Client: Which surface does this minibinder cover on its target, the bacterial ribosomal RNA small subunit methyltransferase G?

The target sequence is MNNQEKLKVFTDLLRGASWRAVGWRDVDQILELGVLDSHYAFKNLDLFEKKEFKLWLDVGSGNGLNAIPLALMFPDWKGVFVEKNFKKADWLKETLNFLDMHYEVLNFDVRKMVEKPDRYDVITARALFPPNIAFKTLSPLLNKNGFLILFCGKDASVASNKKFKIMTHDYEIDAFGENRKLIIAIKL

The starting binder is SEKEERKKELFEILYRIMRPLMRRYDEMKAKAKSEEGKKKVKLFREIVLALYFFMVKLIDKLFEED

The predicted pose of the binder on its target:
């Protein structure tokens, strides 16, 4: 299967799963916004080459709505997806295996990973923690010069931090007029 | 709409059919050690995937406007 077919299989399966109390009328919009978010976030942002190897951790991966499109965009990222909710982690693991996508899924609390430091080149999270808490919680897992990338709403803000070079990147999901923000922190 | 609600119901049925088969695939993959066993697991996935595409094609056909 190519990336477009994988995304279609993924979104069809997720549409059927009915795991959240979301109105049936809004499911398609939620899926489209979720899948399109990573595309528009990186459309005009040259942080990474498409075929660049990275050790990747996706935090709070949930049903894979952010992680799977990212994995398809950056196929040479070798990754671990961590999700605390068992049902979500189990579903994600089954789905990744069926899509022939080779990512480790940990049903685990990311805060406990600092006791077993595996250092990553890229850490991604969608609105799991406030930015200051995310920096404190996730910094021990990040390599020097590694990237912490937070997918946030348009109004998110972050204080300066001596341990990081911090940038923000505003973008719009054109089809929906939805304004979003990446907070990007490079560990010094 | 009532048409959109029926389509969503068919995708729920699709998922309820697919999930046990995907779990069976995971079980078979975890146990396969020989090359023959691995070939059977690969064939099973291709069959499950063919079933998926067939069901989606039927759903799409049922909801064509023409």

Consultant: It covers a mostly helical patch, where the target's Val9, Leu13, Trp91 and Phe98 offer nonpolar surface, bordered by the charged Asp12, Arg15, Asp90 and Glu94. Two binder helices lie across it. All structures and outcomes here are computed predictions, not measurements. Each round is compared with the baseline, the best design so far.

Client: The first round is p.Tyr15Gln + p.Tyr52Phe. What do those binder tyrosines touch?

Consultant: Tyr15 lies against the target's Leu13, Gly16, Ala17 and Trp91, hydrogen-bonding to Trp91; Tyr52 meets Val9 and hydrogen-bonds to Asp12. The pair is predicted to improve binding and becomes the baseline. Gln15 bonds to the target's Ala17 backbone, while Phe52 gives up its hydrogen bond and adds contact with Leu13. A plain ring may suit that nonpolar spot, though neither replacement is tested alone.

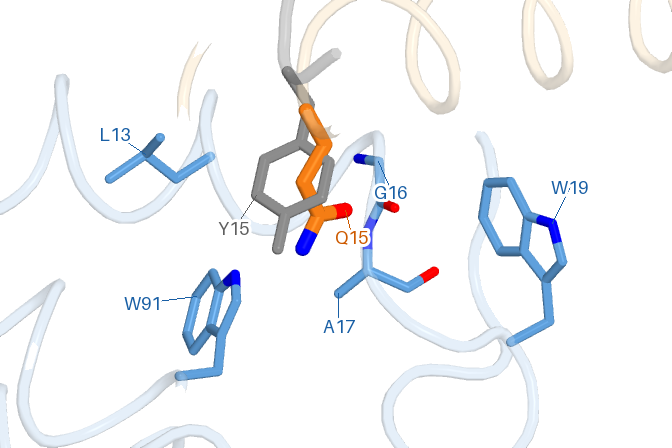
The binder's p.Tyr15Gln is shown near Leu13, Gly16, Ala17 and Trp91, with the old side chain gray, the new one orange and target residues blue. The close-ups each come from a single predicted structure, whose polar contacts are dashed; a bond that most other predictions lack is treated as absent in the text.

Client: What about p.Lys8Gln?

Consultant: The binder's Lys8 touches the target's Trp19 and Arg25, putting positive charges close together. Predicted binding is stronger, and Gln8 is kept. It hydrogen-bonds to the backbone of the target's Arg15, so the gain plausibly comes from trading repulsion for a neutral polar contact.

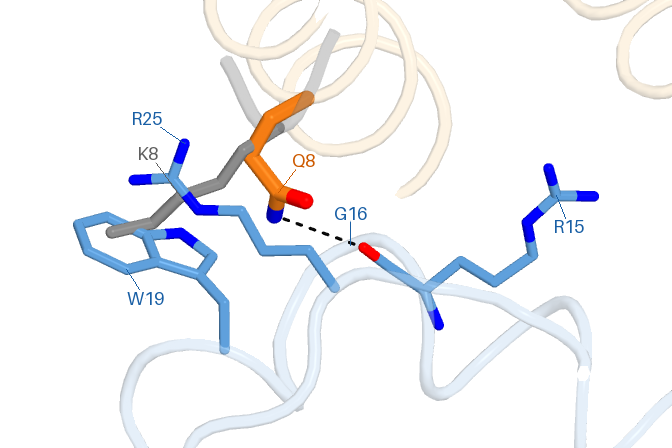
The replacement p.Lys8Gln is shown with the target's Arg15, Trp19 and Arg25.

Client: And p.Phe11Ile?

Consultant: The binder's Phe11 rests against the target's Arg15. The variant is predicted to bind far more weakly, with no reliable placement on the target. A flat ring can lie along an arginine, which branched isoleucine probably cannot imitate.

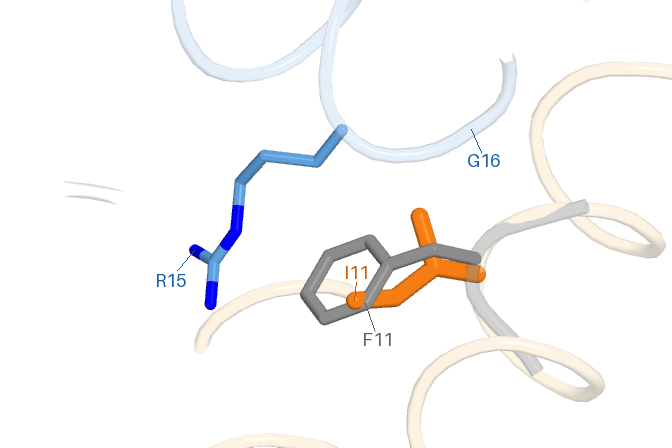
Here p.Phe11Ile is overlaid on the baseline pose, by the target's Arg15 and Gly16.

Client: How does p.Arg23Ser + p.Arg45His fare?

Consultant: The binder's Arg23 forms salt bridges with the target's Asp90 and Glu94, and Arg45 hydrogen-bonds to the target's Phe98 backbone. The pair is predicted to weaken binding greatly, leaving the pose uncertain. Serine cannot make those salt bridges, a possible cause that this round does not isolate.

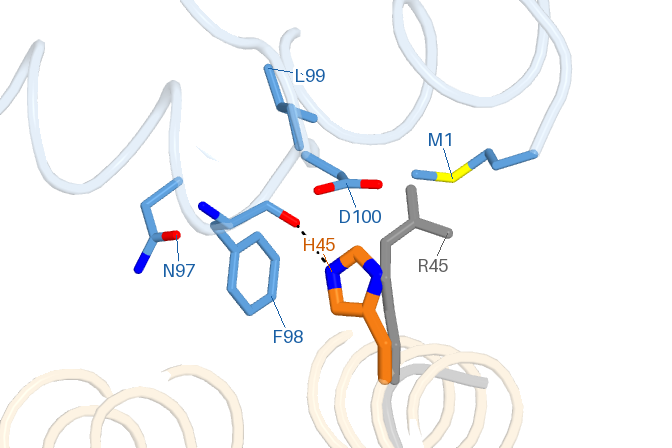
The replacement p.Arg45His is shown near the target's Asn97, Phe98 and Asp100.

Client: Next is p.Met22Tyr + p.Arg23Tyr.

Consultant: The binder's Met22 nestles against the target's Glu94, Thr95 and Phe98, beside Arg23 and its salt bridges. Predicted binding is much weaker. Tyr22 retains only Phe98, and Tyr23 touches and hydrogen-bonds to Glu94 without a charge. The binder's Met18 and Tyr25 also lose Phe98, suggesting that the rings disturb the surrounding fit.

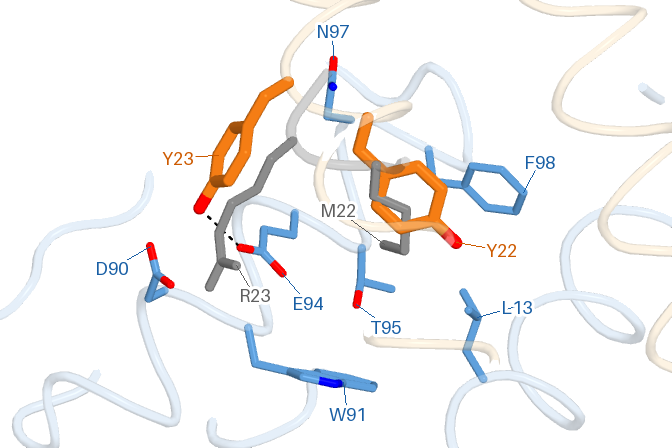
The pair p.Met22Tyr + p.Arg23Tyr is shown with the target's Asp90, Glu94, Thr95 and Phe98.

Client: What happens with p.Phe11Ile + p.Met18Gln?

Consultant: The binder's Phe11 meets the target's Arg15, and Met18 meets its Phe98. This is predicted to impair binding severely, and no dependable pose emerges. Ile11 alone already does that, so the effect of Gln18 is unknown.

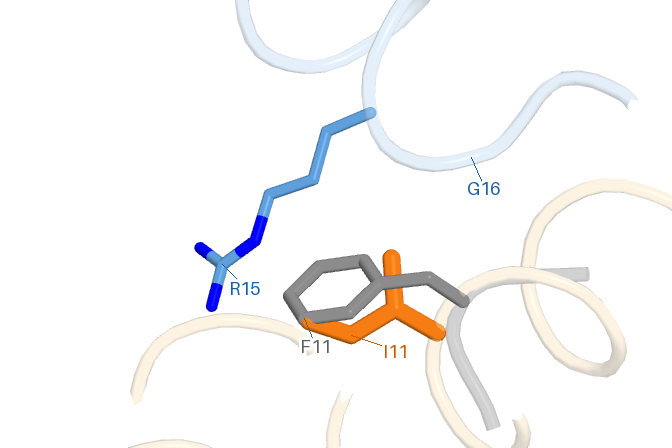
The replacement p.Phe11Ile appears beside the target's Arg15 and Gly16.

Client: And p.Arg19Gly + p.Met22Trp?

Consultant: The binder's Arg19 pairs with the target's Asp90 and Glu94 and leans on Trp91; Met22 contacts Glu94, Thr95 and Phe98. The variant is predicted to bind much more weakly, its position unresolved. Glycine removes the salt bridges and may loosen the helix, while tryptophan may be too bulky; either could be responsible.

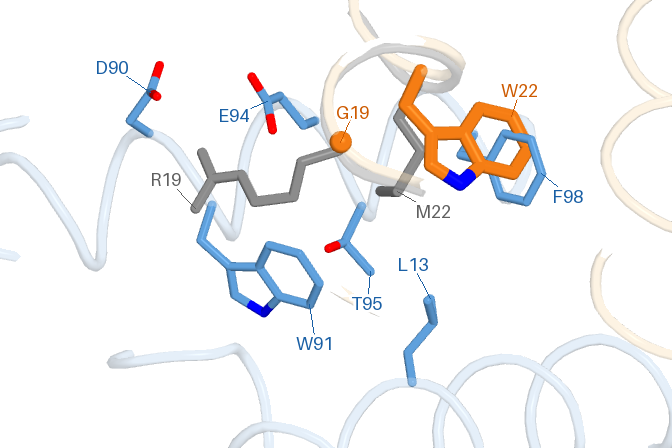
The pair p.Arg19Gly + p.Met22Trp is overlaid on the baseline pose, by the target's Asp90, Trp91, Glu94 and Phe98.

Client: What does p.Phe11Tyr do?

Consultant: It adds a hydroxyl to the ring lying against the target's Arg15. This is predicted to weaken binding. Tyr11 keeps that contact and even hydrogen-bonds to Arg15, but the binder's Gln15 loses a bond to the target's Leu13 backbone. Accommodating the hydroxyl may shift the helix.

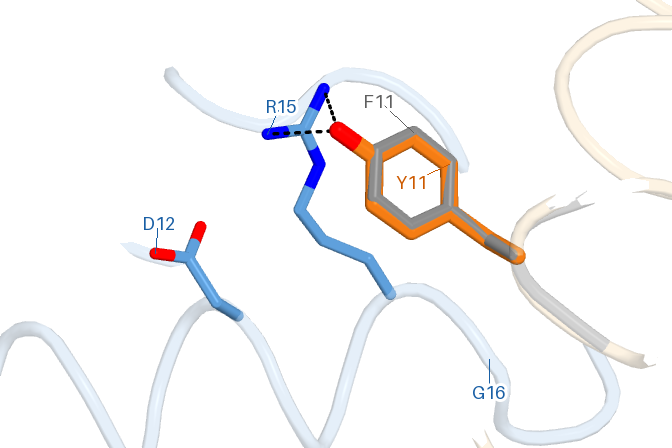
The replacement p.Phe11Tyr is shown with the target's Asp12, Arg15 and Gly16.

Client: How about p.Gln15Thr + p.Met22His?

Consultant: In the baseline, the binder's Gln15 bonds to the target's Leu13 backbone and touches Gly16, while Met22 sits against Glu94, Thr95 and Phe98. Predicted binding is far weaker, without a trustworthy pose. Threonine may be too short to reach, or histidine a poor substitute for flexible, nonpolar methionine.

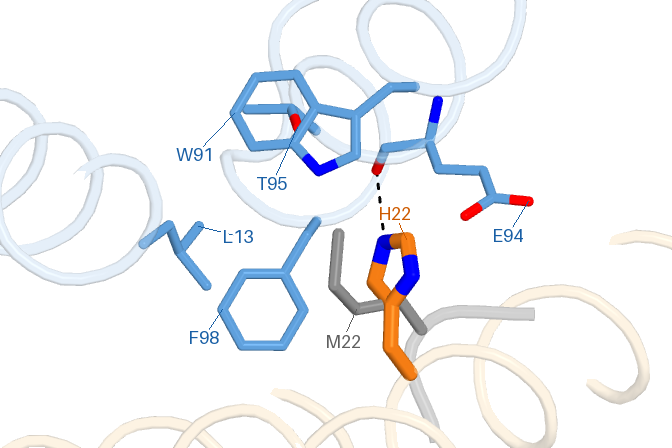
The replacement p.Met22His is shown near the target's Glu94, Thr95 and Phe98.

Client: Now p.Glu12Asp + p.Arg45Leu.

Consultant: The binder's Glu12 touches the target's Gly16, and Arg45 bonds to the target's Phe98 backbone. The pair is predicted to impair binding greatly, and the arrangement becomes uncertain. Leucine's side chain cannot hydrogen-bond, and aspartate is shorter and less suited to helices; their effects cannot be separated.

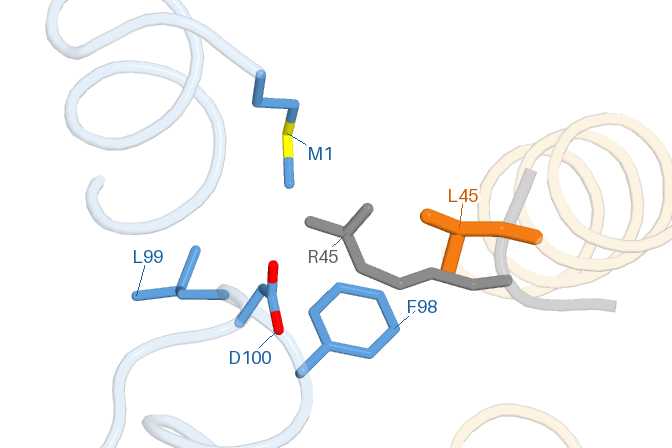
The replacement p.Arg45Leu appears with the target's Met1, Phe98 and Asp100.

Client: And p.Phe52Asp?

Consultant: The binder's Phe52 covers the target's Val9, Asp12 and Leu13. The variant is predicted to bind far more weakly, with no settled placement. Aspartate probably both leaves the nonpolar surface uncovered and repels Asp12.

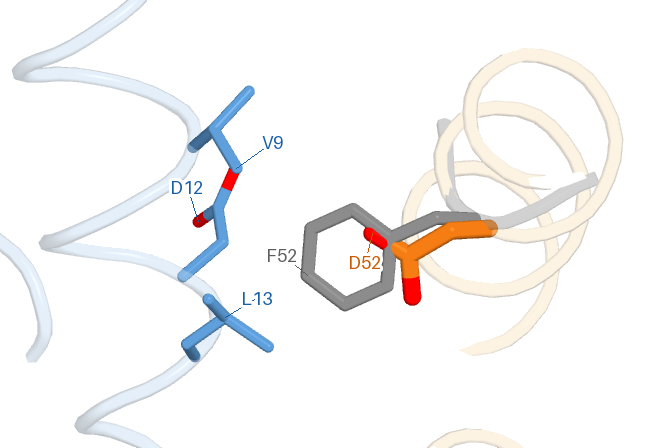
Here p.Phe52Asp is overlaid on the baseline pose, by the target's Val9, Asp12 and Leu13.

Client: What about p.Arg45His + p.Phe53Arg?

Consultant: The binder's Arg45 bonds to the target's Phe98 backbone, and Phe53 touches its Val9. Together the replacements are predicted to strengthen binding, and both enter the baseline. His45 preserves the bond, Arg53 only grazes the target's Met1, Glu5 and Val9, and the binder's Phe52 gains Phe98. A small repositioning may help, though the credit is unclear. Since His45 is tolerated here, Ser23 looks the likelier problem in the earlier pairing.

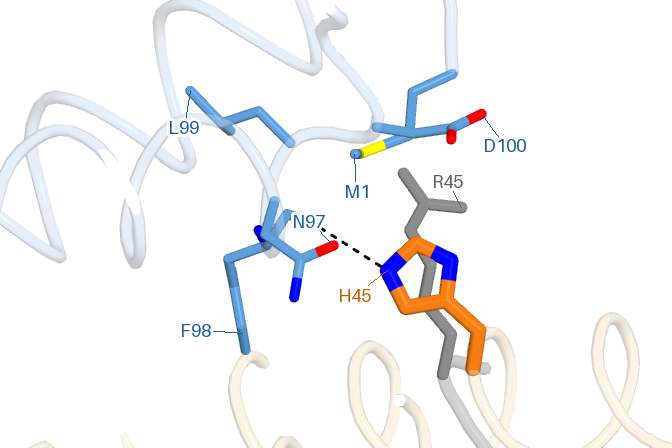
The replacement p.Arg45His is drawn with the target's Asn97, Phe98 and Asp100.

Client: Next comes p.Phe11His + p.Lys29Val.

Consultant: The binder's Phe11 lies along the target's Arg15, and Lys29 hydrogen-bonds to its Asn97. Predicted binding is much weaker, with no reliable pose. Histidine offers a smaller, more polar ring and valine cannot make lysine's bond, so both are suspects.

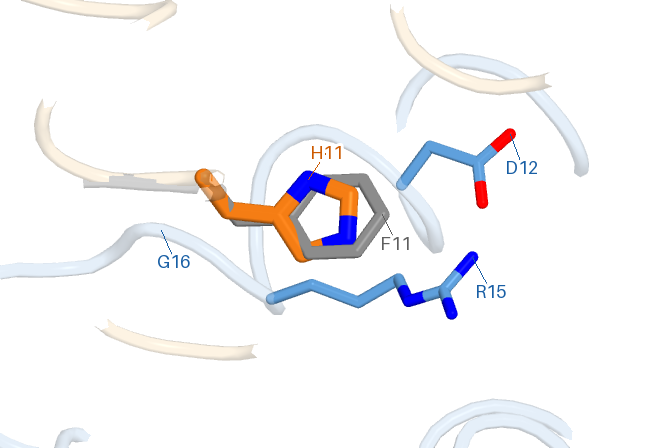
Here p.Phe11His is overlaid on the baseline pose, by the target's Asp12, Arg15 and Gly16.

Client: How does p.Arg19His + p.Phe52Trp turn out?

Consultant: The binder's Arg19 now has a salt bridge to the target's Glu94, and Phe52 touches Val9, Asp12, Leu13 and Phe98. The pair is predicted to impair binding. His19 makes only a hydrogen bond to Glu94, and Trp52 loses Val9 and Phe98. Lost charge pairing or a poorer ring fit could explain it.

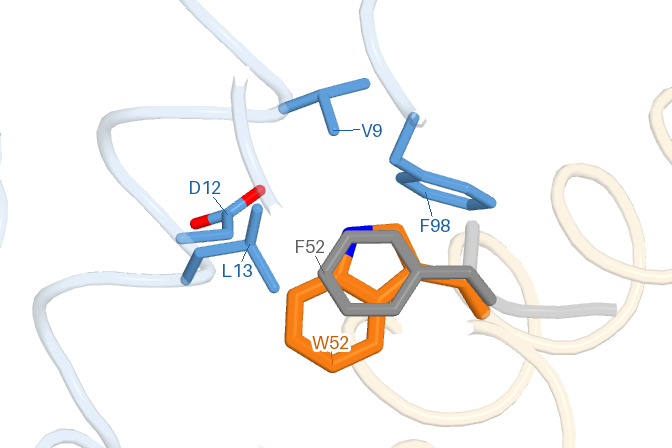
The replacement p.Phe52Trp is shown with the target's Val9, Asp12, Leu13 and Phe98.

Client: And p.His45Tyr?

Consultant: The binder's His45 bonds to the target's Phe98 backbone. The change is predicted to weaken binding greatly. Yet Tyr45 keeps that bond and adds contact with the target's Asp100. The binder's Gln15 shifts from Trp91 toward Leu13, but the contacts do not explain so large a loss.

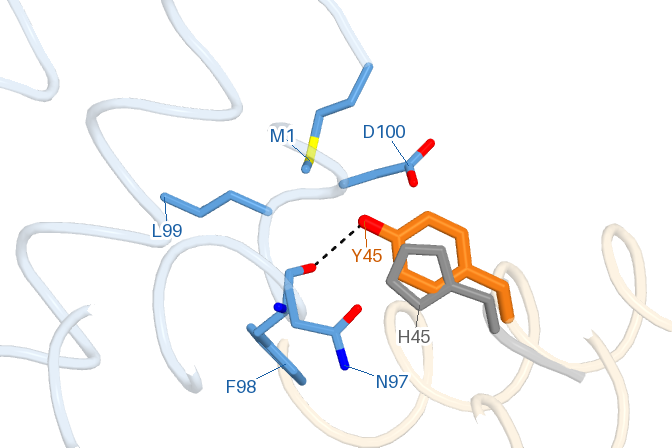
The replacement p.His45Tyr is shown near the target's Phe98 and Asp100.

Client: What about p.Phe11Met?

Consultant: This again replaces the ring against the target's Arg15. The variant is predicted to bind more weakly. Met11 still touches Arg15, so contact alone seems insufficient; phenylalanine's flat, nonpolar face probably fits better.

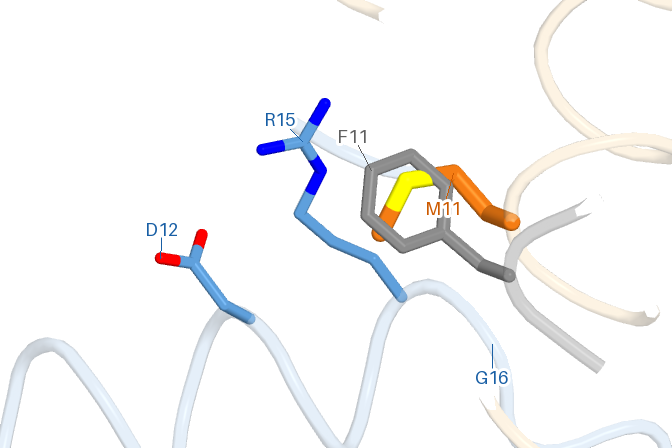
The replacement p.Phe11Met appears with the target's Asp12, Arg15 and Gly16.

Client: And p.Lys29Glu + p.Asp60Ala?

Consultant: The binder's Lys29 bonds to the target's Asn97, and Asp60 forms a salt bridge with its Arg15. Predicted binding is far weaker, and the pose is doubtful. Alanine removes the bridge, while glutamate may repel the target's nearby Asp100; either or both could matter.

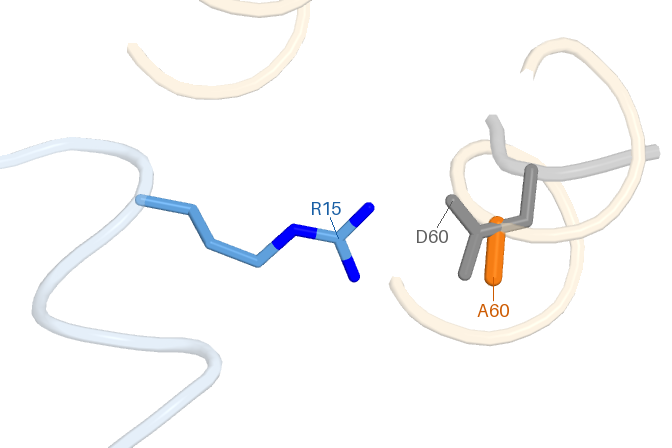
Here p.Asp60Ala is overlaid on the baseline pose, by the target's Arg15.

Client: What does p.Asp26Gly do?

Consultant: The binder's Asp26 hydrogen-bonds to the target's Asn97. The replacement is predicted to improve binding and is kept. Gly26 scarcely reaches Asn97, but the binder's Gln15 regains the target's Leu13 backbone and Gly16, and Arg19 regains Asp90. Removing an acid near an acidic patch may let the helix settle, although glycine usually destabilizes helices.

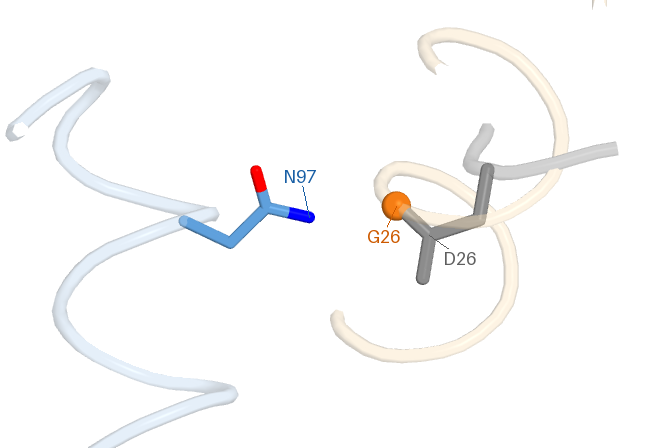
The replacement p.Asp26Gly is shown beside the target's Asn97.

Client: Which design comes out best overall?

Consultant: That one, carrying p.Lys8Gln + p.Tyr15Gln + p.Asp26Gly + p.Arg45His + p.Tyr52Phe + p.Phe53Arg. It is predicted to bind far more tightly than the start, with a confidently modelled interface.

Its sequence is SEKEERKQELFEILQRIMRPLMRRYGEMKAKAKSEEGKKKVKLFHEIVLALFRFMVKLIDKLFEED

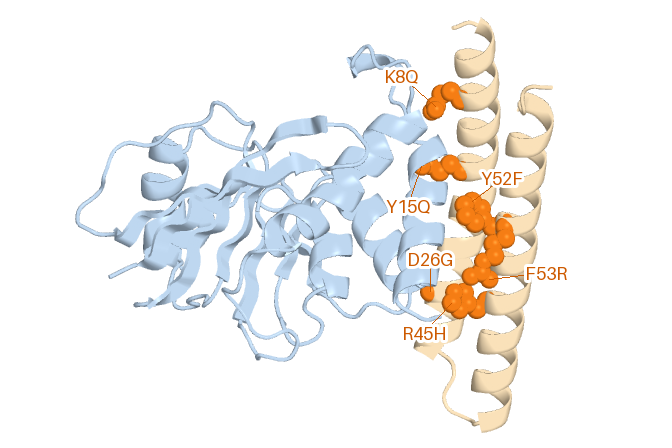
The final complex shows the target in pale blue and the binder in pale orange, with side chains that differ from the start as orange spheres.

Client: So what does this target want from a binder?

Consultant: The predictions favor nonpolar cover over the target's Val9, Leu13 and Phe98, supplied by the binder's Met18, Met22, Val48, Leu49 and Phe52. They favor phenylalanine at binder position 11, against the target's Arg15, and neutral glutamines at 8 and 15 that reach the target's backbone. Histidine at 45 supplies a bond to the Phe98 backbone, and position 26 needs no side chain.

Around that center they favor complementary charges: the binder's Arg19 and Arg23 toward the target's Asp90 and Glu94, Lys29 toward Asn97 and Asp100, and Asp60 toward Arg15. That evidence comes from paired replacements, as does the caution against rings at binder position 22.

The clearest things the predictions disfavor in the binder are lysine at 8, aspartate at 26 or 52, tyrosine at 45, and trading Phe11 for isoleucine, methionine or even tyrosine.